# Designing an antibody against SWC7

The target is SWR1-complex protein 7 (SWC7) from Kluyveromyces lactis.

Target sequence: MSTQNDSIALLLLQITLYHQQELAHADSSLSLDELLVEPIVDNTVVEKFTSHSMVQIYAPELAPLNIRSIKGLISDLFTNTNIQEPKNLITLANHYYSERLNYLQEEKIPELIQQMKDEYRKLAE

Starting antibody Fv, each chain numbered sequentially: VH: EVQLVESGGGLVQPGGSLRLSCAASGFTFSSYSMNWVRQAPGKGLEWVSYISSDSDYIYYADSVKGRFTISRDNAKNSLSLQMNSLRDEDTAVYYCARESTSVTGWFHTYYGMDVWGQGTTVTVSS VL: DIQMTQSPSSVSASVGDRVTITCRASQGIRSWLAWYQQKPGKAPKFLIYKASSLQSGVPSRFSGSGSGTDFTLTISSLQPEDFATYYCQQANRYPYTFGGGTKVEIK

Co-folded model of the target and the binder:
């Protein structure tokens, strides 16, 4: 449950961050450093997020959200994510990535190792 | 083996239209941004257009804006360039080229174009 | 747009010579510069990315250096297969732009 929410948050942050890089790469009047703190969220971000297979499969209630609601989700990530670093798209993305890695290391990988051991035991019988 | 093969070049009169195609094989086409680059006879390389892997980011050289349209079909592993209102100065060999990028942290670094096709020749002759 | 100026436009050299080609950007492009080799009738070949990183399969006699606005491609000991035209290209922002090319010819 929480790992799916972290993965969906990370997805939205990745899509939003990549969008800022492309905008700044194409328009010299835009500062990437400023966009990382106050990102431009337009229909490209909305379409990429709501149509993404992770959203369609694991968070289908988000698929019909409009631009106002997606902006709200991003604003909530800035407001509600508790981190020590100054908040921007990078530090937020690092946070959710670290939470997912911690889950894999502490829970999922040990579970898979045990499943492999059980499978080898069955084959040795 | 990674391969790009252009087609659709030919002779066309000024004001005419032509559609170029590029067939990709040997790699996951839908994961790569693509470019068109042209080279006029005896001249250097000129970037023409760019399209992102998902078609959400499309850019053109000023010399072709409003006349050329880049597109891709990821299901068919194909890249296209629709060329309208052709001019004498559009005469060139047209290459499709794969963008090479890397991600460091969360940033894309654009390396250049690591795989090129053999080119297809467009001649605009009055 | 970022203009890329290559010099020289051509160089005559012998096998074994050290050849240096320069490329200058009209504004800073960090290290986002690529080098290509092109032989007559062929597509360009990707040599160097990020100003100094060799693409896989490129001989170690090729090296690149520079950052910001001034960049150099060096061939430490020219071989017969190195006679070609060389292009730099900035990848810092759209539109991508190439230098005018440097033709390396046999003396």
């Amino acid at each position: 449950m929480s790992t799916q929410n972290d993965s969906i948050a990370l997805l939205l942050l990745q899509i939003t961050l990549y969008h800022q890089q492309e905008l700044a790469h194409a328009d010299s009047s835009l500062s990437l450093d400023e966009l990382l703190v106050e990102p431009i969220v337009d229909n490209t971000v909305v379409e990429k997020f709501t149509s993404h297979s992770m959203v369609q499969i694991y968070a289908p209630e988000l698929a019909p959200l409009n631009i106002r609601s997606i902006k709200g989700l991003i604003s909530d990530l800035f407001t509600n994510t508790n981190i020590q670093e100054p908040k921007n798209l990078i530090t937020l993305a690092n946070h959710y990535y670290s939470e997912r890695l911690n889950y894999l290391q502490e829970e999922k990988i040990p579970e898979l190792i045990q499943q492999m051991k059980d499978e080898y035991r069955k084959l040795a019988e | 083996e990674v391969q790009l093969v252009e087609s659709g070049g030919g002779l066309v009169q000024p004001g005419g239209s032509l559609r170029l195609s590029c067939a990709a094989s040997g790699f996951t086409f839908s994961s790569y941004s693509m470019n068109w680059v042209r080279q006029a006879p005896g001249k250097g390389l000129e970037w023409v257009s760019y399209i992102s892997s998902d078609s959400d980011y499309i850019y053109y050289a000023d010399s072709v804006k409003g006349r050329f349209t880049i597109s891709r079909d990821n299901a068919k592993n194909s890249l296209s360039l629709q060329m309208n209102s052709l001019r004498d100065e559009d005469t060139a060999v047209y290459y499709c080229a794969r963008e090479s990028t890397s991600v460091t942290g969360w940033f894309h670094t654009y390396y250049g174009m690591d795989v090129w096709g053999q080119g297809t020749t467009v001649t605009v002759s009055s | 747009d970022i203009q890329m100026t290559q010099s020289p436009s051509s160089v005559s050299a012998s096998v074994g010579d050290r050849v240096t080609i320069t490329c200058r950007a009209s504004q800073g492009i960090r290290s986002w510069l690529a080098w290509y080799q092109q032989k007559p009738g062929k597509a360009p070949k990707f040599l160097i990315y990020k100003a100094s990183s060799l693409q896989s399969g490129v001989p170690s006699r090729f090296s690149g250096s520079g950052s910001g606005t001034d960049f150099t491609l060096t061939i430490s000991s020219l071989q017969p297969e190195d006679f070609a035209t060389y292009y730099c290209q900035q990848a810092n922002r759209y539109p991508y732009t190439f230098g005018g090319g440097t033709k390396v010819e046999i003396k």

All structures and binding changes here are computed predictions, not measurements.

## 1. Heavy F107L and T109E

Problem: In CDR-H3, heavy F107 rests against target L17, Q21, L32 and I90, while heavy T109 makes no lasting contact. Is predicted binding gained or reduced with F107L and T109E?

Solution: Gained, and this mutant becomes the parent sequence. Leucine keeps only Q21 and I90, and the glutamate has no stable target partner. A smaller hydrophobic side chain may fit better between these helices, but neither substitution is tested alone.

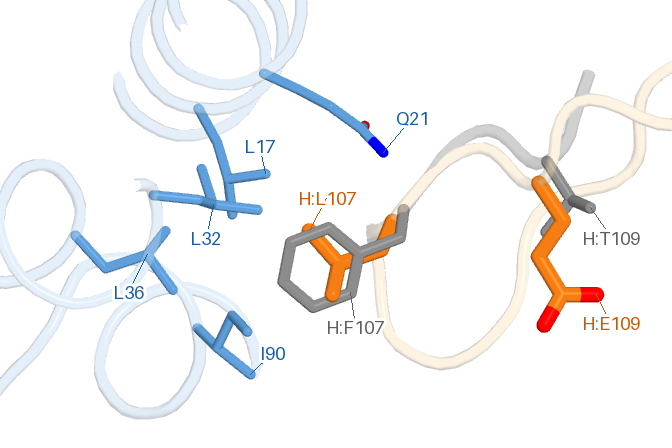
Heavy F107L and T109E with target L17, Q21, L32 and I90, showing old side chains in gray, new in orange and the target in blue. These views use one predicted model apiece and draw its polar contacts as dashes; the text follows the consensus of the predictions, so the two can differ.

## 2. Heavy S33N and S55K

Problem: Neither heavy S33 in CDR-H1 nor S55 in CDR-H2 steadily touches the target. What are S33N and S55K likely to do to binding?

Solution: Likely nothing, so the parent sequence stays. The asparagine only grazes target Y18, and the lysine finds no partner. Hydrogen bonds shift elsewhere without evident benefit.

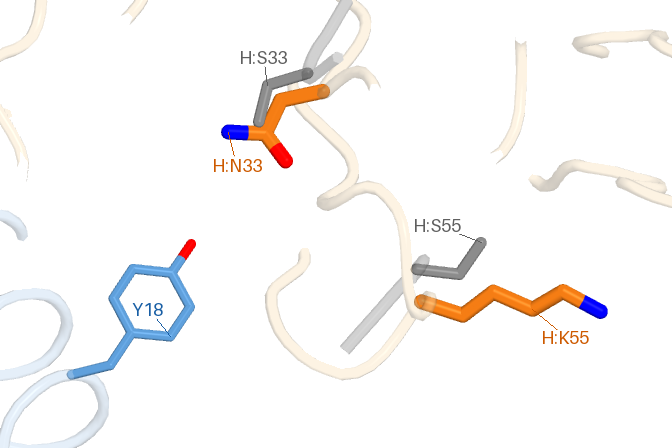
Heavy S33N and S55K with target Y18.

## 3. Heavy S33N and light N92Y

Problem: Light N92 in CDR-L3 hydrogen-bonds through its backbone to target H25. Does light N92Y, together with heavy S33N, disrupt association with the target?

Solution: No, predicted association is essentially unaffected, and neither is kept. Tyrosine preserves the backbone bond, which probably explains why the side chain matters little.

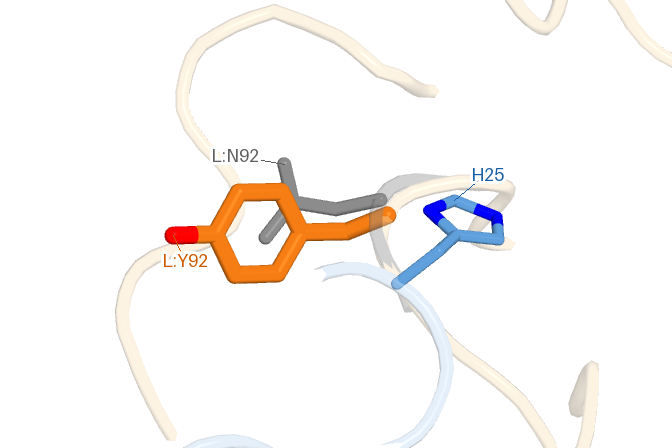
Light N92Y with target H25.

## 4. Heavy S33N, light N92Y and Y94W

Problem: Light Y94 in CDR-L3 hydrogen-bonds to target E22, shares a backbone bond with H25, and lies against H25 and A26. Is modelled binding gained or reduced with light Y94W, light N92Y and heavy S33N?

Solution: Reduced, so the parent sequence stands. Tryptophan retains the packing but loses both hydrogen bonds, and light Y92 loses its bond to H25. Only Y94W separates this from mutant 3, suggesting that tyrosine's hydroxyl and smaller ring suit this site.

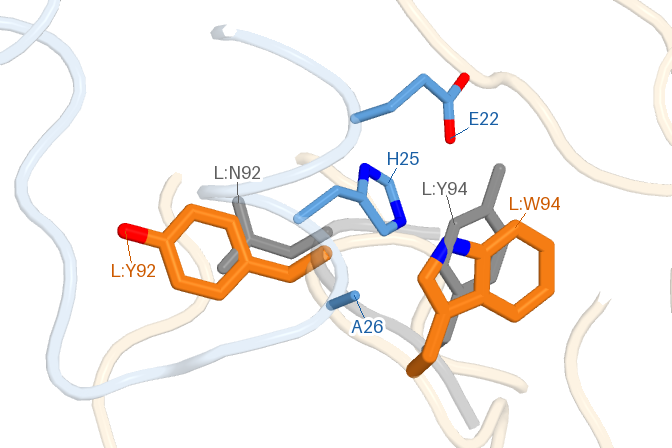
Light Y94W and N92Y with target E22, H25 and A26.

## 5. Heavy L107Y and E109T

Problem: Heavy L107 touches target Q21 and I90, while heavy E109 has no regular contact. What are L107Y and the reversion E109T likely to do to binding?

Solution: Likely diminish it, and both are dropped. Tyrosine meets target L17 instead, and heavy W106 loses its hydrogen bond to target N94, though new bonds form to target Y18. As in mutant 1, an aromatic ring may fit less well, but position 109 could also contribute.

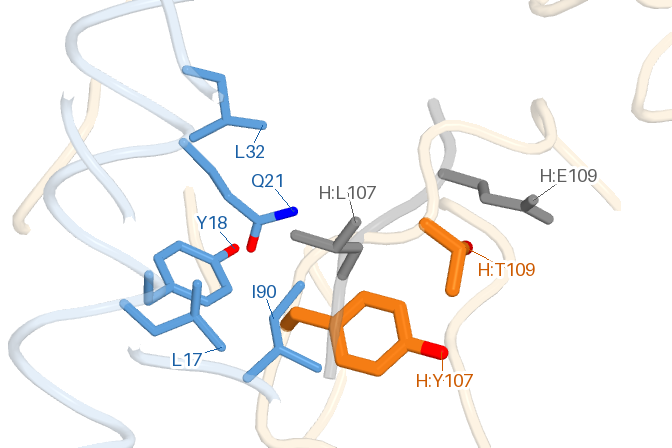
Heavy L107Y and E109T with target L17, Q21 and I90.

## 6. Heavy S33N, E99D and Y110W

Problem: In CDR-H3, heavy Y110 hydrogen-bonds to target E22 and leans on H25, while heavy E99 lacks a steady contact. Do heavy S33N, E99D and Y110W disrupt association?

Solution: No, computed association is about the same, and the parent sequence remains. Tryptophan spreads across target Q21, E22 and H25, giving up the E22 bond while heavy Y50 gains one. These changes may roughly balance.

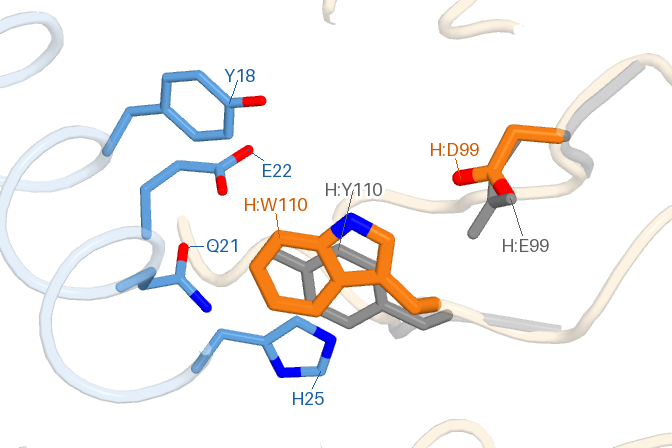
Heavy Y110W and E99D with target Q21, E22 and H25.

## 7. Heavy S33N and Y110W, light N92Y

Problem: Heavy Y110 still engages target E22 and H25, and light N92 bonds to H25. Is predicted binding gained or reduced with heavy S33N, heavy Y110W and light N92Y?

Solution: Gained slightly, and all three enter the parent sequence. Tryptophan again covers target Q21, E22 and H25, while heavy Y50 bonds to E22 and light Y96 to H25. Comparison with mutant 3 suggests that the broader ring helps, although similar contacts bring no gain in mutant 6.

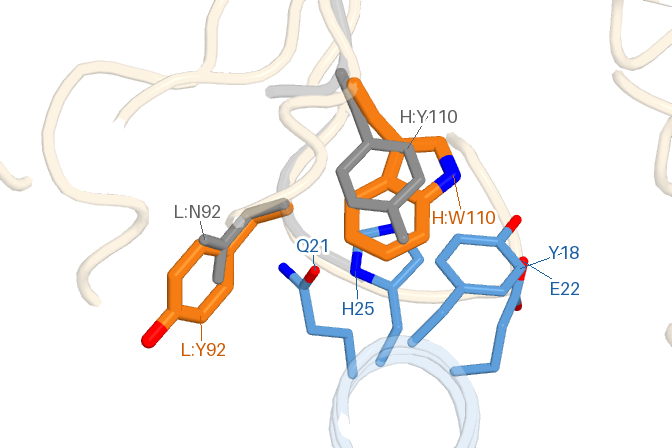
Heavy Y110W and light N92Y with target Q21, E22 and H25.

## 8. Heavy H108Q and W110Y, light Y92N

Problem: Heavy H108 in CDR-H3 sits against target Y18 and bonds through its backbone to Q21, which heavy W110 also touches. What is H108Q, with the reversions heavy W110Y and light Y92N, likely to do to binding?

Solution: Likely diminish it, so none is retained. Glutamine keeps the backbone bond but leaves Y18. Heavy Y110 regains its bond to target E22 but stops packing against Q21 and E22, and heavy Y50 loses its E22 bond. Reduced coverage of this helix may be the cost.

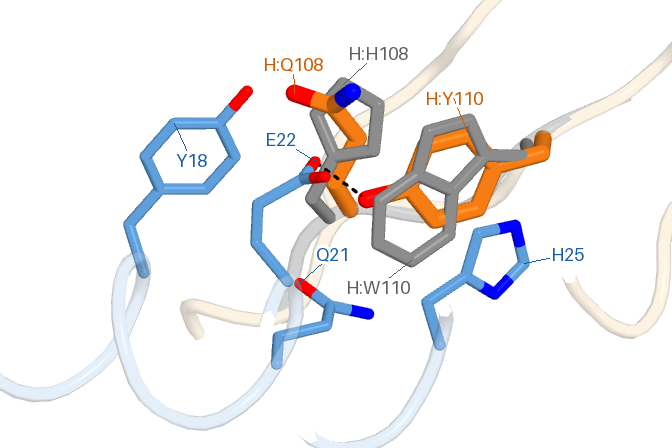
Heavy W110Y and H108Q with target Y18, Q21, E22 and H25.

## 9. Heavy H108Q and light Y92N

Problem: Heavy H108 contacts target Y18 and Q21, and light Y92 bonds to target H25. Do H108Q and Y92N disrupt association when heavy W110 stays?

Solution: No, association is predicted to be unaffected, and the parent sequence is unchanged. Glutamine both packs against and hydrogen-bonds to Y18, and both backbone bonds survive. This points to W110Y as the source of the loss in mutant 8.

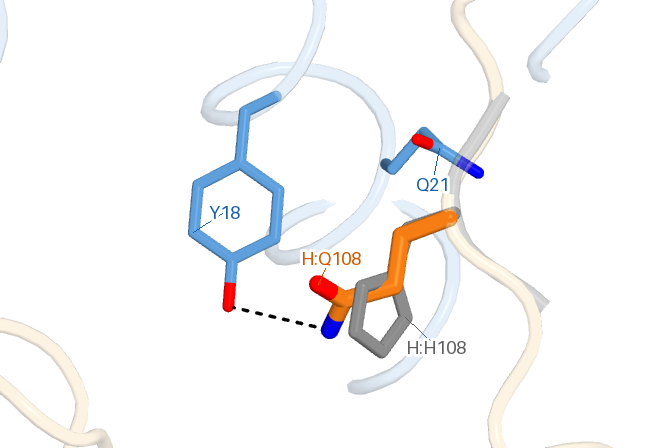
Heavy H108Q with target Y18 and Q21.

## 10. Heavy S52N, E99D, S100L and H108Q, light Y92N

Problem: Heavy S52 in CDR-H2 brushes target Y18, while heavy E99 and S100 in CDR-H3 make no persistent contact. Is computed binding gained or reduced when S52N, E99D and S100L accompany heavy H108Q and light Y92N?

Solution: Gained slightly, and all five are carried forward. The substituted positions keep much the same contacts, and heavy Y50 loses its bond to target E22. The contacts do not explain the gain.

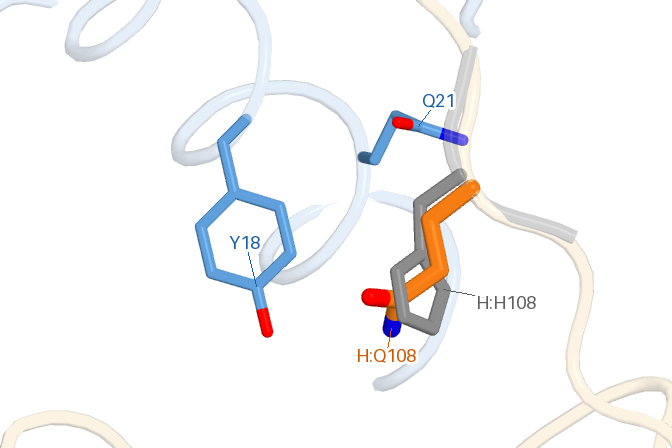
Heavy H108Q with target Y18 and Q21.

## 11. Heavy R98K and L100S, light Y96W

Problem: Light Y96 in CDR-L3 holds target H25 by packing and a hydrogen bond, while heavy R98 and L100 in CDR-H3 lack stable target contacts. What are R98K, L100S and Y96W likely to do to binding?

Solution: Likely diminish it greatly, and the mutant is discarded. Light W96 hardly reaches H25, and heavy W110 loses its packing against target Q21 and H25. The bulkier ring may disturb this cluster, though the heavy substitutions could also reshape CDR-H3.

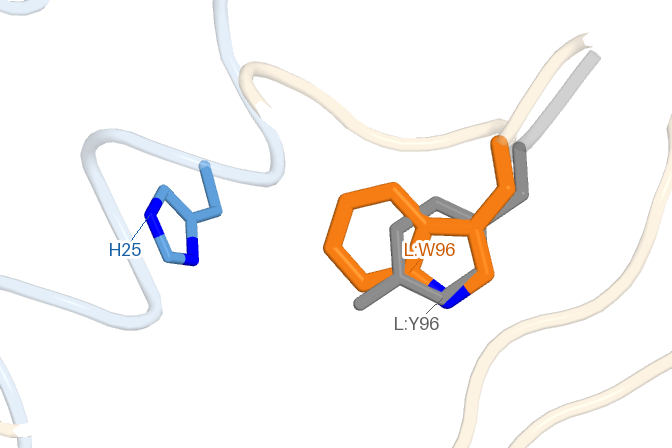
Light Y96W with target H25.

## 12. Heavy L100S and W110Y, light A91S

Problem: Heavy W110 now covers target Q21 and H25, and the backbone of light A91 in CDR-L3 bonds to H25. Do heavy L100S, heavy W110Y and light A91S disrupt association?

Solution: No, modelled association is about the same, and the parent sequence stays. Light S91 keeps the backbone bond. Heavy Y110 bonds to target E22 and, unlike in mutant 8, reaches Q21 as well as H25, which may be why tyrosine suffices here.

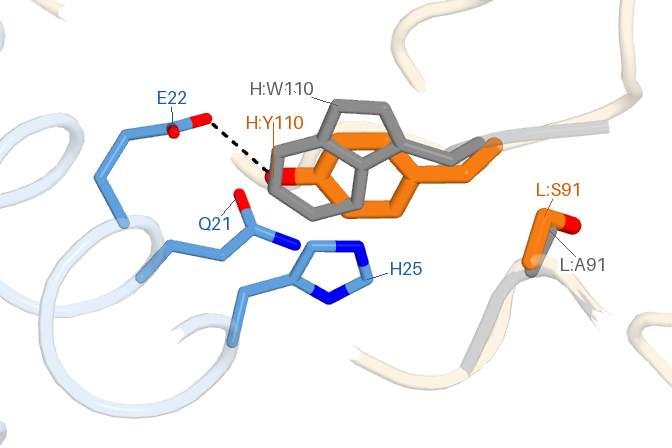
Heavy W110Y and light A91S with target Q21, E22 and H25.

## 13. Heavy N52W, Y59H and W106V

Problem: Heavy W106 in CDR-H3 nestles among target L10, Q14, I90, A93 and Y97 and hydrogen-bonds to N94. In CDR-H2, heavy N52 skims target Y18 and heavy Y59 touches target A26. Is predicted binding gained or reduced with N52W, Y59H and W106V?

Solution: Sharply reduced, so none is kept. Valine stays in the pocket but loses L10, Q14 and the N94 bond. Heavy W52 packs against Y18, heavy H59 leaves A26, and both bond to target E22. An underfilled pocket is a plausible cause, but W106V is not tested alone.

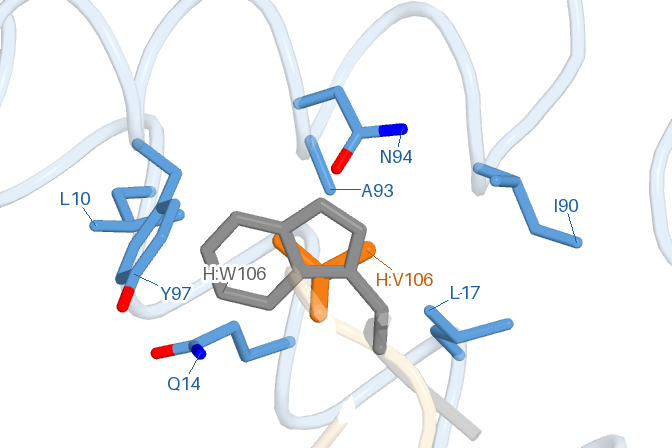
Heavy W106V with target L10, Q14, L17, I90, A93, N94 and Y97.

## 14. Heavy L107N

Problem: Heavy L107 lies against target Q21 and I90. What is L107N likely to do to binding?

Solution: Likely diminish it greatly, so leucine stays. Asparagine scarcely meets either residue, and new hydrogen bonds elsewhere do not compensate. The two side chains are similar in size, suggesting that this site needs hydrophobic packing.

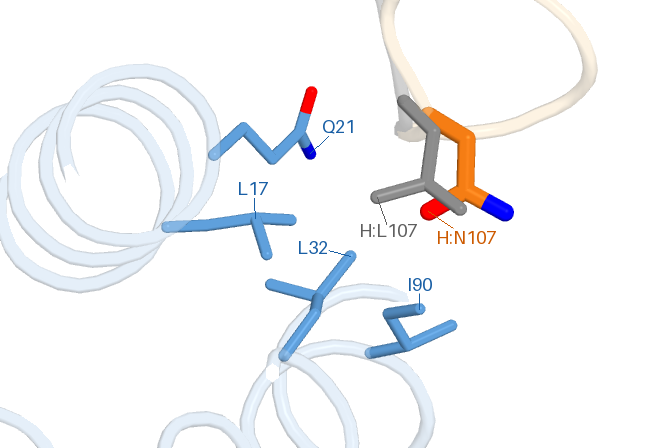
Heavy L107N with target L17, Q21, L32 and I90.

## What SWC7 wants from a binder

Mutant 10 is the best design overall, predicted to bind far better than the start. It carries heavy S33N, S52N, E99D, S100L, F107L, H108Q, T109E and Y110W with the original light chain.

Final sequence: VH: EVQLVESGGGLVQPGGSLRLSCAASGFTFSSYNMNWVRQAPGKGLEWVSYINSDSDYIYYADSVKGRFTISRDNAKNSLSLQMNSLRDEDTAVYYCARDLTSVTGWLQEWYGMDVWGQGTTVTVSS VL: DIQMTQSPSSVSASVGDRVTITCRASQGIRSWLAWYQQKPGKAPKFLIYKASSLQSGVPSRFSGSGSGTDFTLTISSLQPEDFATYYCQQANRYPYTFGGGTKVEIK

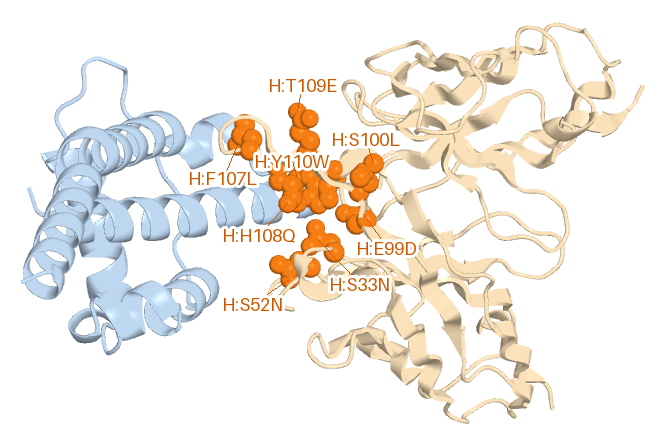
The final complex, with the target pale blue, the binder pale orange and side chains that differ from the start as orange spheres.

The predictions favor a hydrophobic CDR-H3 tip between the target's helices, with tryptophan at heavy 106 and leucine at 107. Along target Y18 to H25, they accept histidine or glutamine at heavy 108 and favor an aromatic ring at heavy 110 that reaches Q21, which tryptophan does more consistently than tyrosine.

Around target E22 and H25, they favor hydrogen-bonding tyrosines at light 94 and, less certainly, 96. Light 91 and 92 bond through their backbones and tolerate the replacements tried. Heavy D54 and D56 form salt bridges with target K48, and heavy Y57 spans target Y18, H19, E22 and T44, though these three positions are never varied.

The predictions argue most clearly against asparagine at heavy 107 and tryptophan at light 94. Valine at heavy 106, tyrosine at heavy 107 and tryptophan at light 96 also look unfavorable, but each appears only alongside other substitutions that could share the blame.